The target is the N-terminal domain of the co-chaperone DjlA from Melioribacter. DjlA belongs to the J-domain family, whose members work with Hsp70 chaperones. The chain modelled here may be one domain of a longer protein.

Target sequence: MELSLIDRSNYLKGILILIGKDKKLSIKEKNMFKSLGKALGFGEEFCEEVMEDLLENEYLIEEPPRFEKKEIAKLFFKDGLKLALSDGDIHLYELNWLNLVAEKNELDKEWRLYTYNNFKEYYNGFDGNFEIEKILSHQT

The binder is a nanobody, a single antibody domain of 116 residues, numbered here sequentially along the chain.

Starting design: EVQLQASGGGLVQAGGSLRLSCAASRSIESFLKMGWYRQAPGKQRELVASISVIEILKYPDSVKGRFAISRDNAENTVYLQMNSLKPEDTAVYYCNTITLDGESFWGQGTQVTVSS

Everything below, from the shapes of the complexes to how well each design binds, is computed; none of it has been measured.

The site on the target is mostly helical. Leu5, Ile6, Leu12, Leu16, Phe46 and Val50 offer greasy surface, with Phe42 on a nearby loop. Among them sit charged residues: Lys13 is positive, while Glu49, Glu52, Asp53 and Glu56 are negative. Asn57 lies on a loop at the edge.

The nanobody meets this surface mainly with its second loop, CDR2. Its Ile54 reaches into the greasy patch, and its Glu55 pairs with the target's Lys13. From CDR1, Leu32 touches Phe42 and Phe46, and Lys33 pairs with Glu49. From CDR3, Leu100 rests on Leu5. This design is the first template, and each variant below is compared with the best design so far.

Start in the middle of CDR2. The first variant carries I54R and L57P. In the template, Ile54 nestles among Ser9, Leu12, Lys13, Phe46 and Val50, while Leu57 makes a backbone hydrogen bond to Asn57 and touches the target's Tyr59. Is there any predicted binding penalty from this pair?

Prediction: Yes, a large one, so the template stays. The model finds no reliable placement for the variant, which leaves no new contacts to read. A likely reason is that Arg54 brings a positive charge to a greasy spot beside the target's own Lys13, though proline may also contribute.

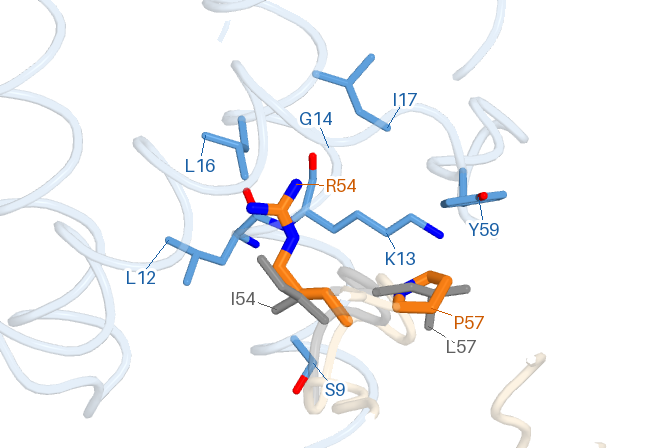
Binder substitutions I54R and L57P laid onto the earlier design's pose, near target residues Ser9, Leu12, Lys13 and Tyr59; the old side chain is gray, the new one orange and the target blue. Dashes in these pictures mark polar contacts in a single prediction; the description keeps to bonds found in a majority of the models.

The next variant combines E29Q and V53I. Glu29 in CDR1 rests on the target's Ile6, and Val53 in CDR2 rests on Phe46. Would these substitutions tighten or loosen the predicted grip on the target?

Prediction: Tighten it, and the variant becomes the template. Ile53 now covers Leu5, Phe42 and Phe46, while Gln29 makes only light contact with Leu5 and Ile6. Ile56 loses Asp53, and the two Tyr59 residues, one on each chain, part. The larger greasy side chain at 53 probably helps, but the pair is not separated.

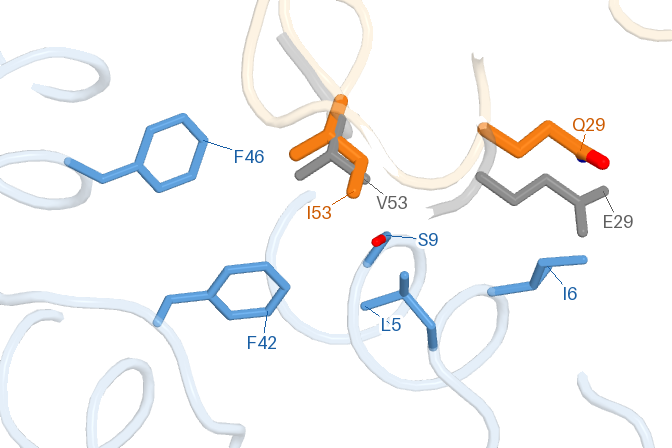
Binder substitutions V53I and E29Q near target residues Leu5, Ile6, Phe42 and Phe46.

Now consider K33R with S52V. Lys33 forms a salt bridge with Glu49, and the small Ser52 sits against Phe46. Is this variant likely to make the binder stickier toward the target?

Prediction: No, likely much less sticky, and the template stays. Yet Arg33 keeps the salt bridge, Val52 still touches Phe46, and the two Tyr59 residues meet again. The contacts do not explain the size of this drop.

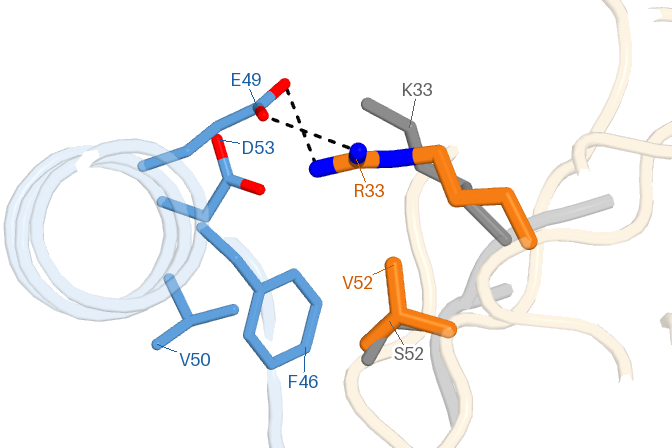
Binder substitutions K33R and S52V near target residues Phe46, Glu49, Val50 and Asp53.

K33R returns, this time with E55D. Lys33 pairs with Glu49 as before; Glu55 pairs with the target's Lys13 and also touches Ile61. Does the variant bring about stronger predicted binding than the template?

Prediction: No, binding weakens, and the template stays. Arg33 reaches both Glu49 and Asp53, and Asp55 keeps its salt bridge with Lys13 but loses Ile61. Elsewhere, Leu57 trades its backbone pairing with Tyr59 for one with Asn57. Aspartate is shorter than glutamate, which may cost some of that contact.

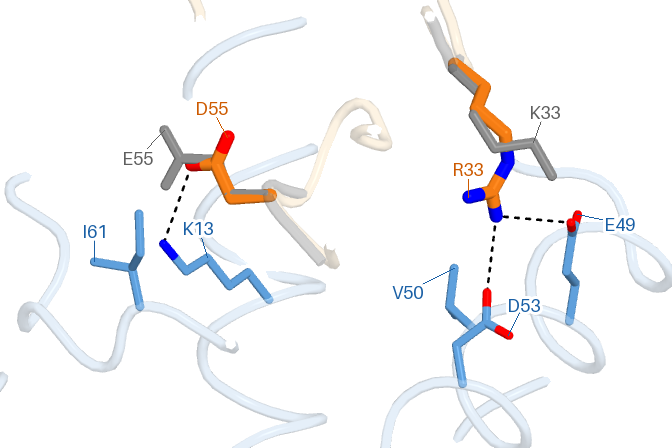
Binder substitutions E55D and K33R near target residues Lys13, Glu49, Asp53 and Ile61.

The following variant makes three substitutions: S30Y, I54V and K58D. Ser30 only grazes Leu5. Ile54 fills its place among Ser9, Leu12, Lys13 and Val50. Lys58 forms a salt bridge with Asp53 and lies against Glu58. If we introduced all three, should we expect the binder to improve?

Prediction: No, expect a steep decline; the template stays. No dependable pose emerges, so the new contacts are unknown. The clearest suspect is K58D, which places a negative charge where the template's lysine meets two acidic target residues.

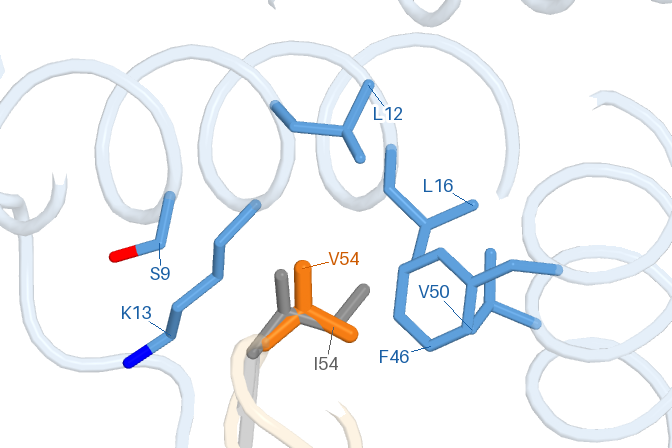
Binder substitution I54V near target residues Ser9, Leu12, Lys13, Phe46 and Val50.

What if both neighboring isoleucines are trimmed, as I53V and I54V? Ile53 covers Leu5, Phe42 and Phe46; Ile54 covers Ser9, Leu12, Lys13 and Val50. Briefly: this pair and predicted binding?

Prediction: Impairs it, and the template stays. Val53 drops Leu5 and Phe42 while picking up Ser9, and Val54 loses Ser9. Some contacts appear elsewhere, including Ile56 with Asp53, but they do not make up the difference. Valine is smaller than isoleucine, so the likeliest loss is greasy contact.

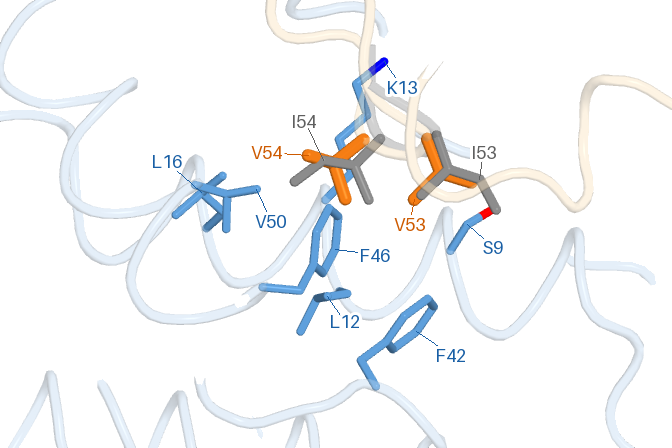
Binder substitutions I54V and I53V near target residues Ser9, Leu12, Phe42, Phe46 and Val50.

Next come L32Y and K58A. Leu32 touches Phe46; Lys58 holds its salt bridge with Asp53 and also contacts Glu58. Is there any predicted binding penalty from this variant?

Prediction: Yes, a large one; the template stays. Tyr32 actually gains, touching Phe42 and Phe46 and hydrogen-bonding to the backbone of Gly43. Ala58 only grazes Asp53 and Asn57. Losing the lysine's charge is a plausible cause, although the two substitutions are never tested apart.

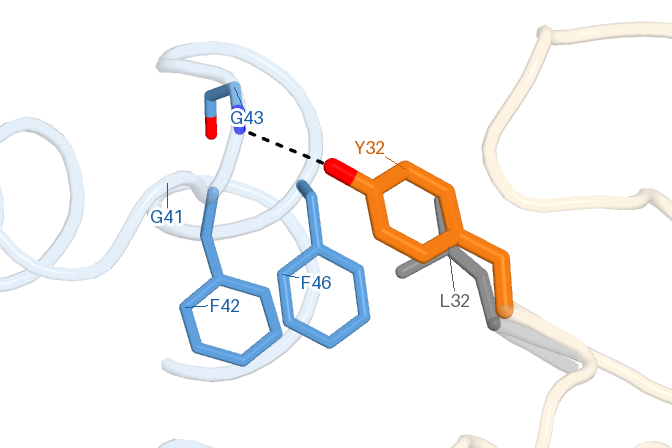
Binder substitution L32Y near target residues Gly41, Phe42, Gly43 and Phe46.

Suppose position 53 becomes aromatic and position 56 shrinks: I53F with I56V. Ile53 covers Leu5, Phe42 and Phe46, and Ile56 sits on Val50 and Leu60. Would the variant tighten or loosen the predicted grip on the target?

Prediction: Loosen it, by a wide margin, so the template stays. The modelled complex has no trustworthy arrangement to inspect. Phenylalanine may be too bulky for the space that isoleucine fills, but I56V could share the blame.

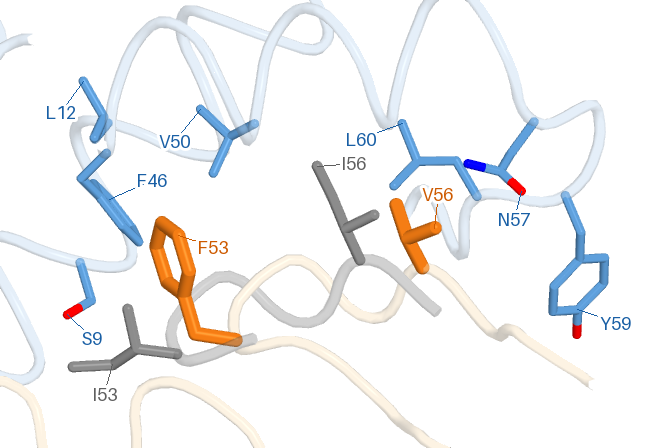
Binder substitutions I53F and I56V near target residues Ser9, Phe46, Val50 and Leu60.

Now E55L and L57F. Glu55 pairs with Lys13 and touches Ile61; Leu57 pairs backbone to backbone with the target's Tyr59 and lies against it. Is this variant likely to make the binder stickier toward the target?

Prediction: No, likely less sticky, and the template stays. Leu55 has only slight contact with Lys13, Tyr59, Leu60 and Ile61. Phe57 keeps the backbone pairing and now touches Ile61. The probable cost is the lost salt bridge, since leucine carries no charge to offer Lys13.

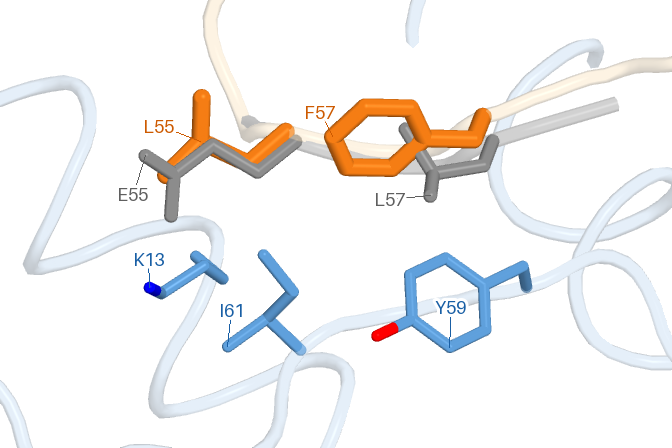
Binder substitutions E55L and L57F near target residues Lys13, Tyr59 and Ile61.

Three substitutions arrive together: I56Q, L57K and L100F. Ile56 sits on Val50 and Leu60, Leu57 pairs with Tyr59, and Leu100 rests on Leu5. Does the variant bring about stronger predicted binding than the template?

Prediction: No, binding weakens greatly, and the template stays. On paper the contacts look healthy: Gln56 adds a hydrogen bond to the backbone of Val50, Lys57 bonds through its own backbone to Asn57, and Phe100 touches both Leu5 and Phe42. Only Lys58's contact with Glu58 disappears. Nothing here accounts for so large a fall.

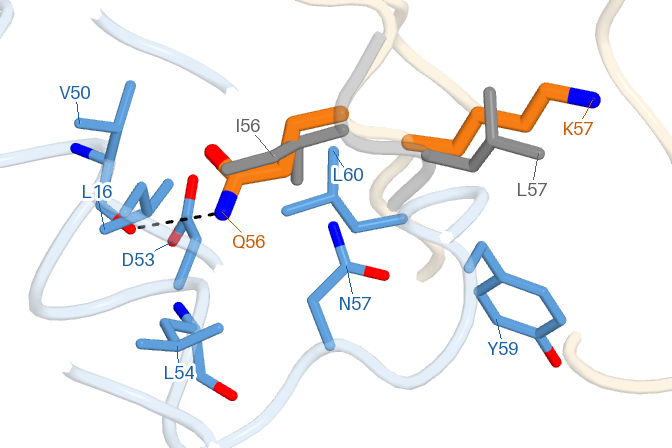
Binder substitutions I56Q and L57K near target residues Val50, Asp53, Asn57 and Tyr59.

A gentler-looking variant has I56L and Y59F. Ile56 sits on Val50 and Leu60, while the binder's Tyr59 makes a backbone hydrogen bond to Glu58. If we introduced these, should we expect the binder to improve?

Prediction: No, expect no meaningful change; the template stays. Leu56 keeps its contacts and adds Asp53, whereas Phe59 merely skims Glu58. Leucine and isoleucine are alike in size and greasiness, which fits a neutral result.

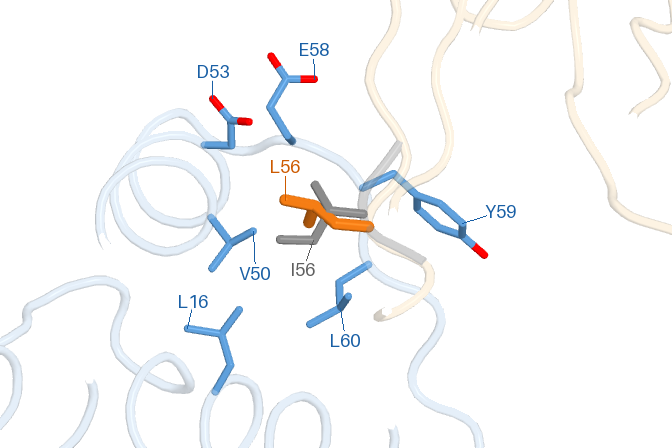
Binder substitution I56L near target residues Val50, Asp53, Glu58 and Leu60.

The next variant joins F31L, K33R and I56S. Phe31 has no steady contact with the target, Lys33 pairs with Glu49, and Ile56 sits on Val50 and Leu60. Briefly: this trio and predicted binding?

Prediction: Improves it, and the variant becomes the template. Arg33 bridges Glu49 and Asp53. Ser56 hydrogen-bonds to Asp53 and touches Val50 and Tyr59. Leu31 still has no steady contact, and Lys58 loses its salt bridge with Asp53. Polar Ser56 beside an acidic residue is a sensible source of gain, but the three substitutions cannot be untangled.

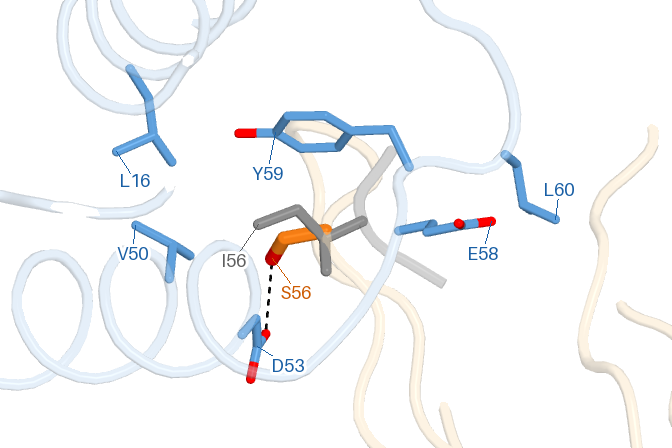
Binder substitution I56S near target residues Val50, Asp53, Tyr59 and Leu60.

From this new template, take Q29S, L32Q and E55G. Gln29 brushes Leu5 and Ile6, Leu32 touches Phe46, and Glu55 pairs with Lys13. Is there any predicted binding penalty from the three?

Prediction: Yes, a penalty, so the template stays. Ser29 reaches only Leu5, and lightly. Gln32 still touches Phe46. Gly55 has no side chain to pair with Lys13, and that missing charge is the most visible loss.

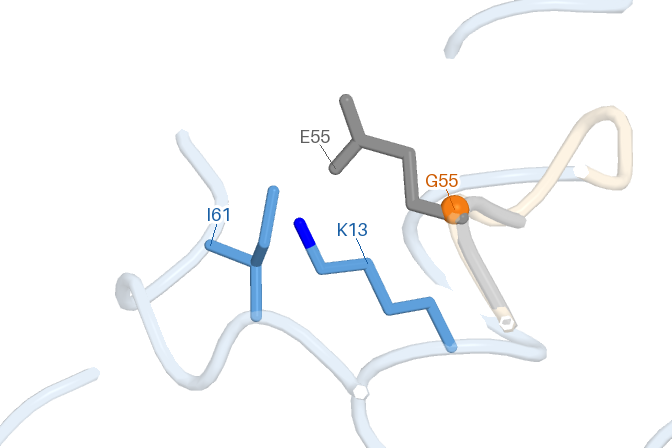
Binder substitution E55G near target residues Lys13 and Ile61.

Then R33E, I53A and L100I. Arg33 pairs with Glu49 and Asp53, Ile53 covers Leu5 and Phe46, and Leu100 rests on Leu5. Would they tighten or loosen the predicted grip on the target?

Prediction: Loosen it severely; the template stays. Glu33 now faces Glu49, like charge against like. Ala53 just brushes Ser9, and Ile100 has only faint contacts. Lys58 forms a salt bridge with Glu49, but Ser56 loses Val50 and Asp53. Charge repulsion and lost greasy contact both probably matter, in unknown proportion.

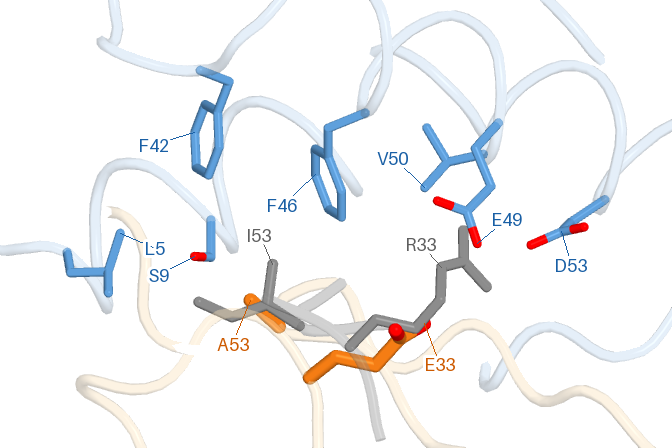
Binder substitutions R33E and I53A near target residues Leu5, Phe46, Glu49 and Asp53.

Consider S56T with L57F. Ser56 touches Val50, Asp53 and Tyr59 and hydrogen-bonds to Asp53; Leu57 sits on Leu60. Is this variant likely to make the binder stickier toward the target?

Prediction: Yes, likely stickier, and the variant becomes the template. Thr56 keeps the hydrogen bond to Asp53 and its contact with Val50. Phe57 makes a backbone hydrogen bond to Asn57. Threonine retains serine's hydroxyl and adds a methyl group, which may suit a spot both greasy and acidic, though the share due to Phe57 is unclear.

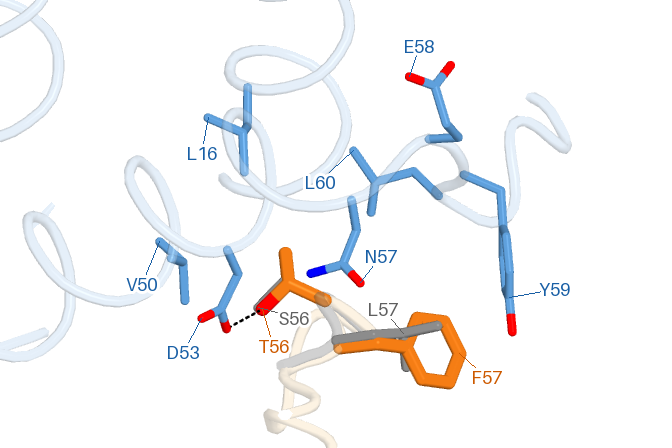
Binder substitutions S56T and L57F near target residues Val50, Asp53, Asn57 and Leu60.

Three CDR2 positions change next: S52Y, I54T and F57Y. Ser52 touches Phe46, Ile54 covers Ser9, Leu12, Lys13 and Val50, and Phe57 holds its backbone bond to Asn57. Does the variant bring about stronger predicted binding than the template?

Prediction: No, binding weakens sharply, and the template stays. The model cannot place this variant with any assurance. Bulky Tyr52 in a small residue's place and more polar Thr54 in a greasy one are both reasonable suspects.

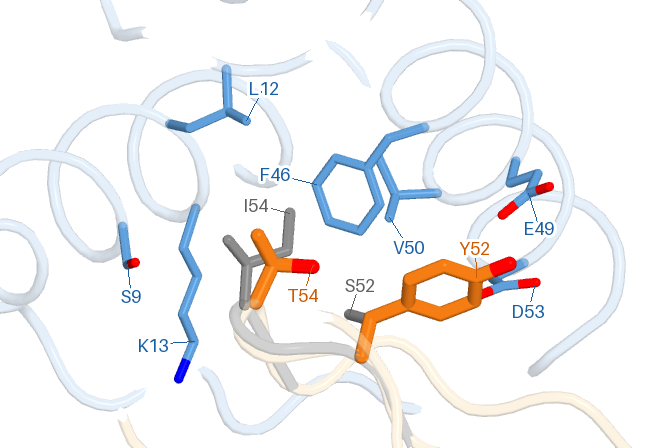
Binder substitutions I54T and S52Y laid onto the earlier design's pose, near target residues Ser9, Leu12, Phe46 and Val50.

Now Q29S and S52P. Gln29 rests on Ile6, and Ser52 on Phe46. If we introduced both, should we expect the binder to improve?

Prediction: No, expect a marked decline; the template stays. Again the pose is too uncertain to yield contacts. Proline restricts the backbone, so S52P may disturb the loop, but that remains a guess.

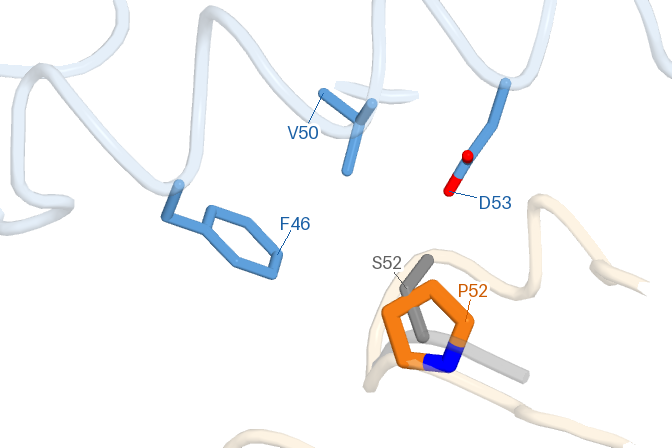
Binder substitution S52P near target residues Phe46, Val50 and Asp53.

Finally, two tryptophans: Q29W and F57W. Gln29 rests on Ile6, and Phe57 makes its backbone bond to Asn57. Briefly: this pair and predicted binding?

Prediction: Impairs it badly, so the template stays. Trp29 still touches Ile6. Trp57 keeps the backbone bond and adds contact with Asn57, Tyr59, Leu60 and Ile61, yet Thr56 loses Val50. More contact does not mean better predicted binding here, and the contacts alone do not say why.

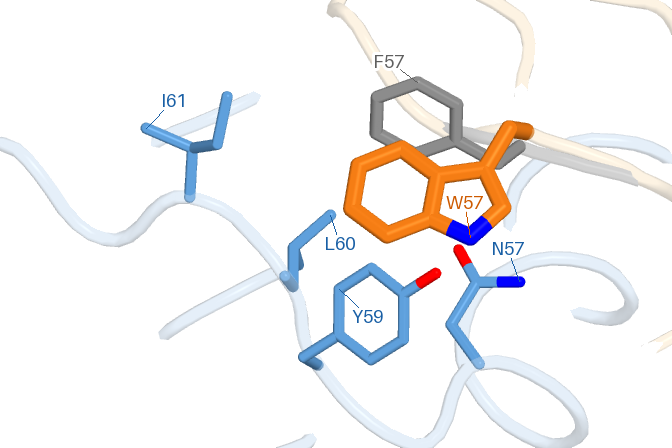
Binder substitution F57W near target residues Asn57, Tyr59, Leu60 and Ile61.

The best design overall is therefore the one from the S56T and L57F variant. It differs from the start by E29Q, F31L, K33R, V53I, I56T and L57F, and is predicted to bind far better.

Final design: EVQLQASGGGLVQAGGSLRLSCAASRSIQSLLRMGWYRQAPGKQRELVASISIIETFKYPDSVKGRFAISRDNAENTVYLQMNSLKPEDTAVYYCNTITLDGESFWGQGTQVTVSS

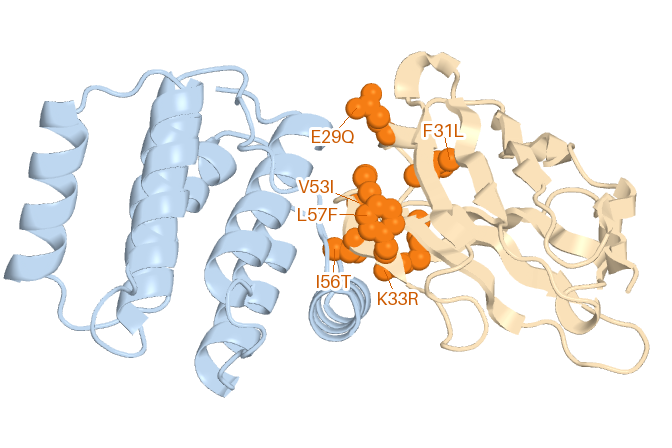
The whole final complex, with the target pale blue, the binder pale orange and the side chains that differ from the start shown as orange spheres.

What does this target want from a binder? The predictions favor a greasy core built from isoleucine at 53 and 54, facing Leu5, Ser9, Leu12, Phe46 and Val50. Every variant that changes Ile54 does worse, as does every one that replaces Ile53 once it is in place, though always alongside other substitutions. Leu32 and Leu100 support this core, and no replacement tried at either appears in an improved design.

Around the core, charge should complement the target: a positive side chain at 33 for Glu49 and Asp53, and glutamate at 55 for Lys13. Arginine at 33 appears in both failing and improved variants, so it suits the site without guaranteeing a gain. Aspartate, leucine and glycine at 55 all accompany weaker predictions. Position 56 favors a small side chain with a hydroxyl, near Val50 and Asp53. Lysine at 58 is worth keeping, although its salt bridge with Asp53 is not essential to the improved designs.

The predictions advise against bulk or proline at 52, where serine outlasts every replacement tried, and against negative charge at 33. At 57, phenylalanine appears in one weaker variant and one improved one, so its value seems to depend on its neighbors. Since most substitutions come in groups, these preferences are best treated as leads to test one at a time.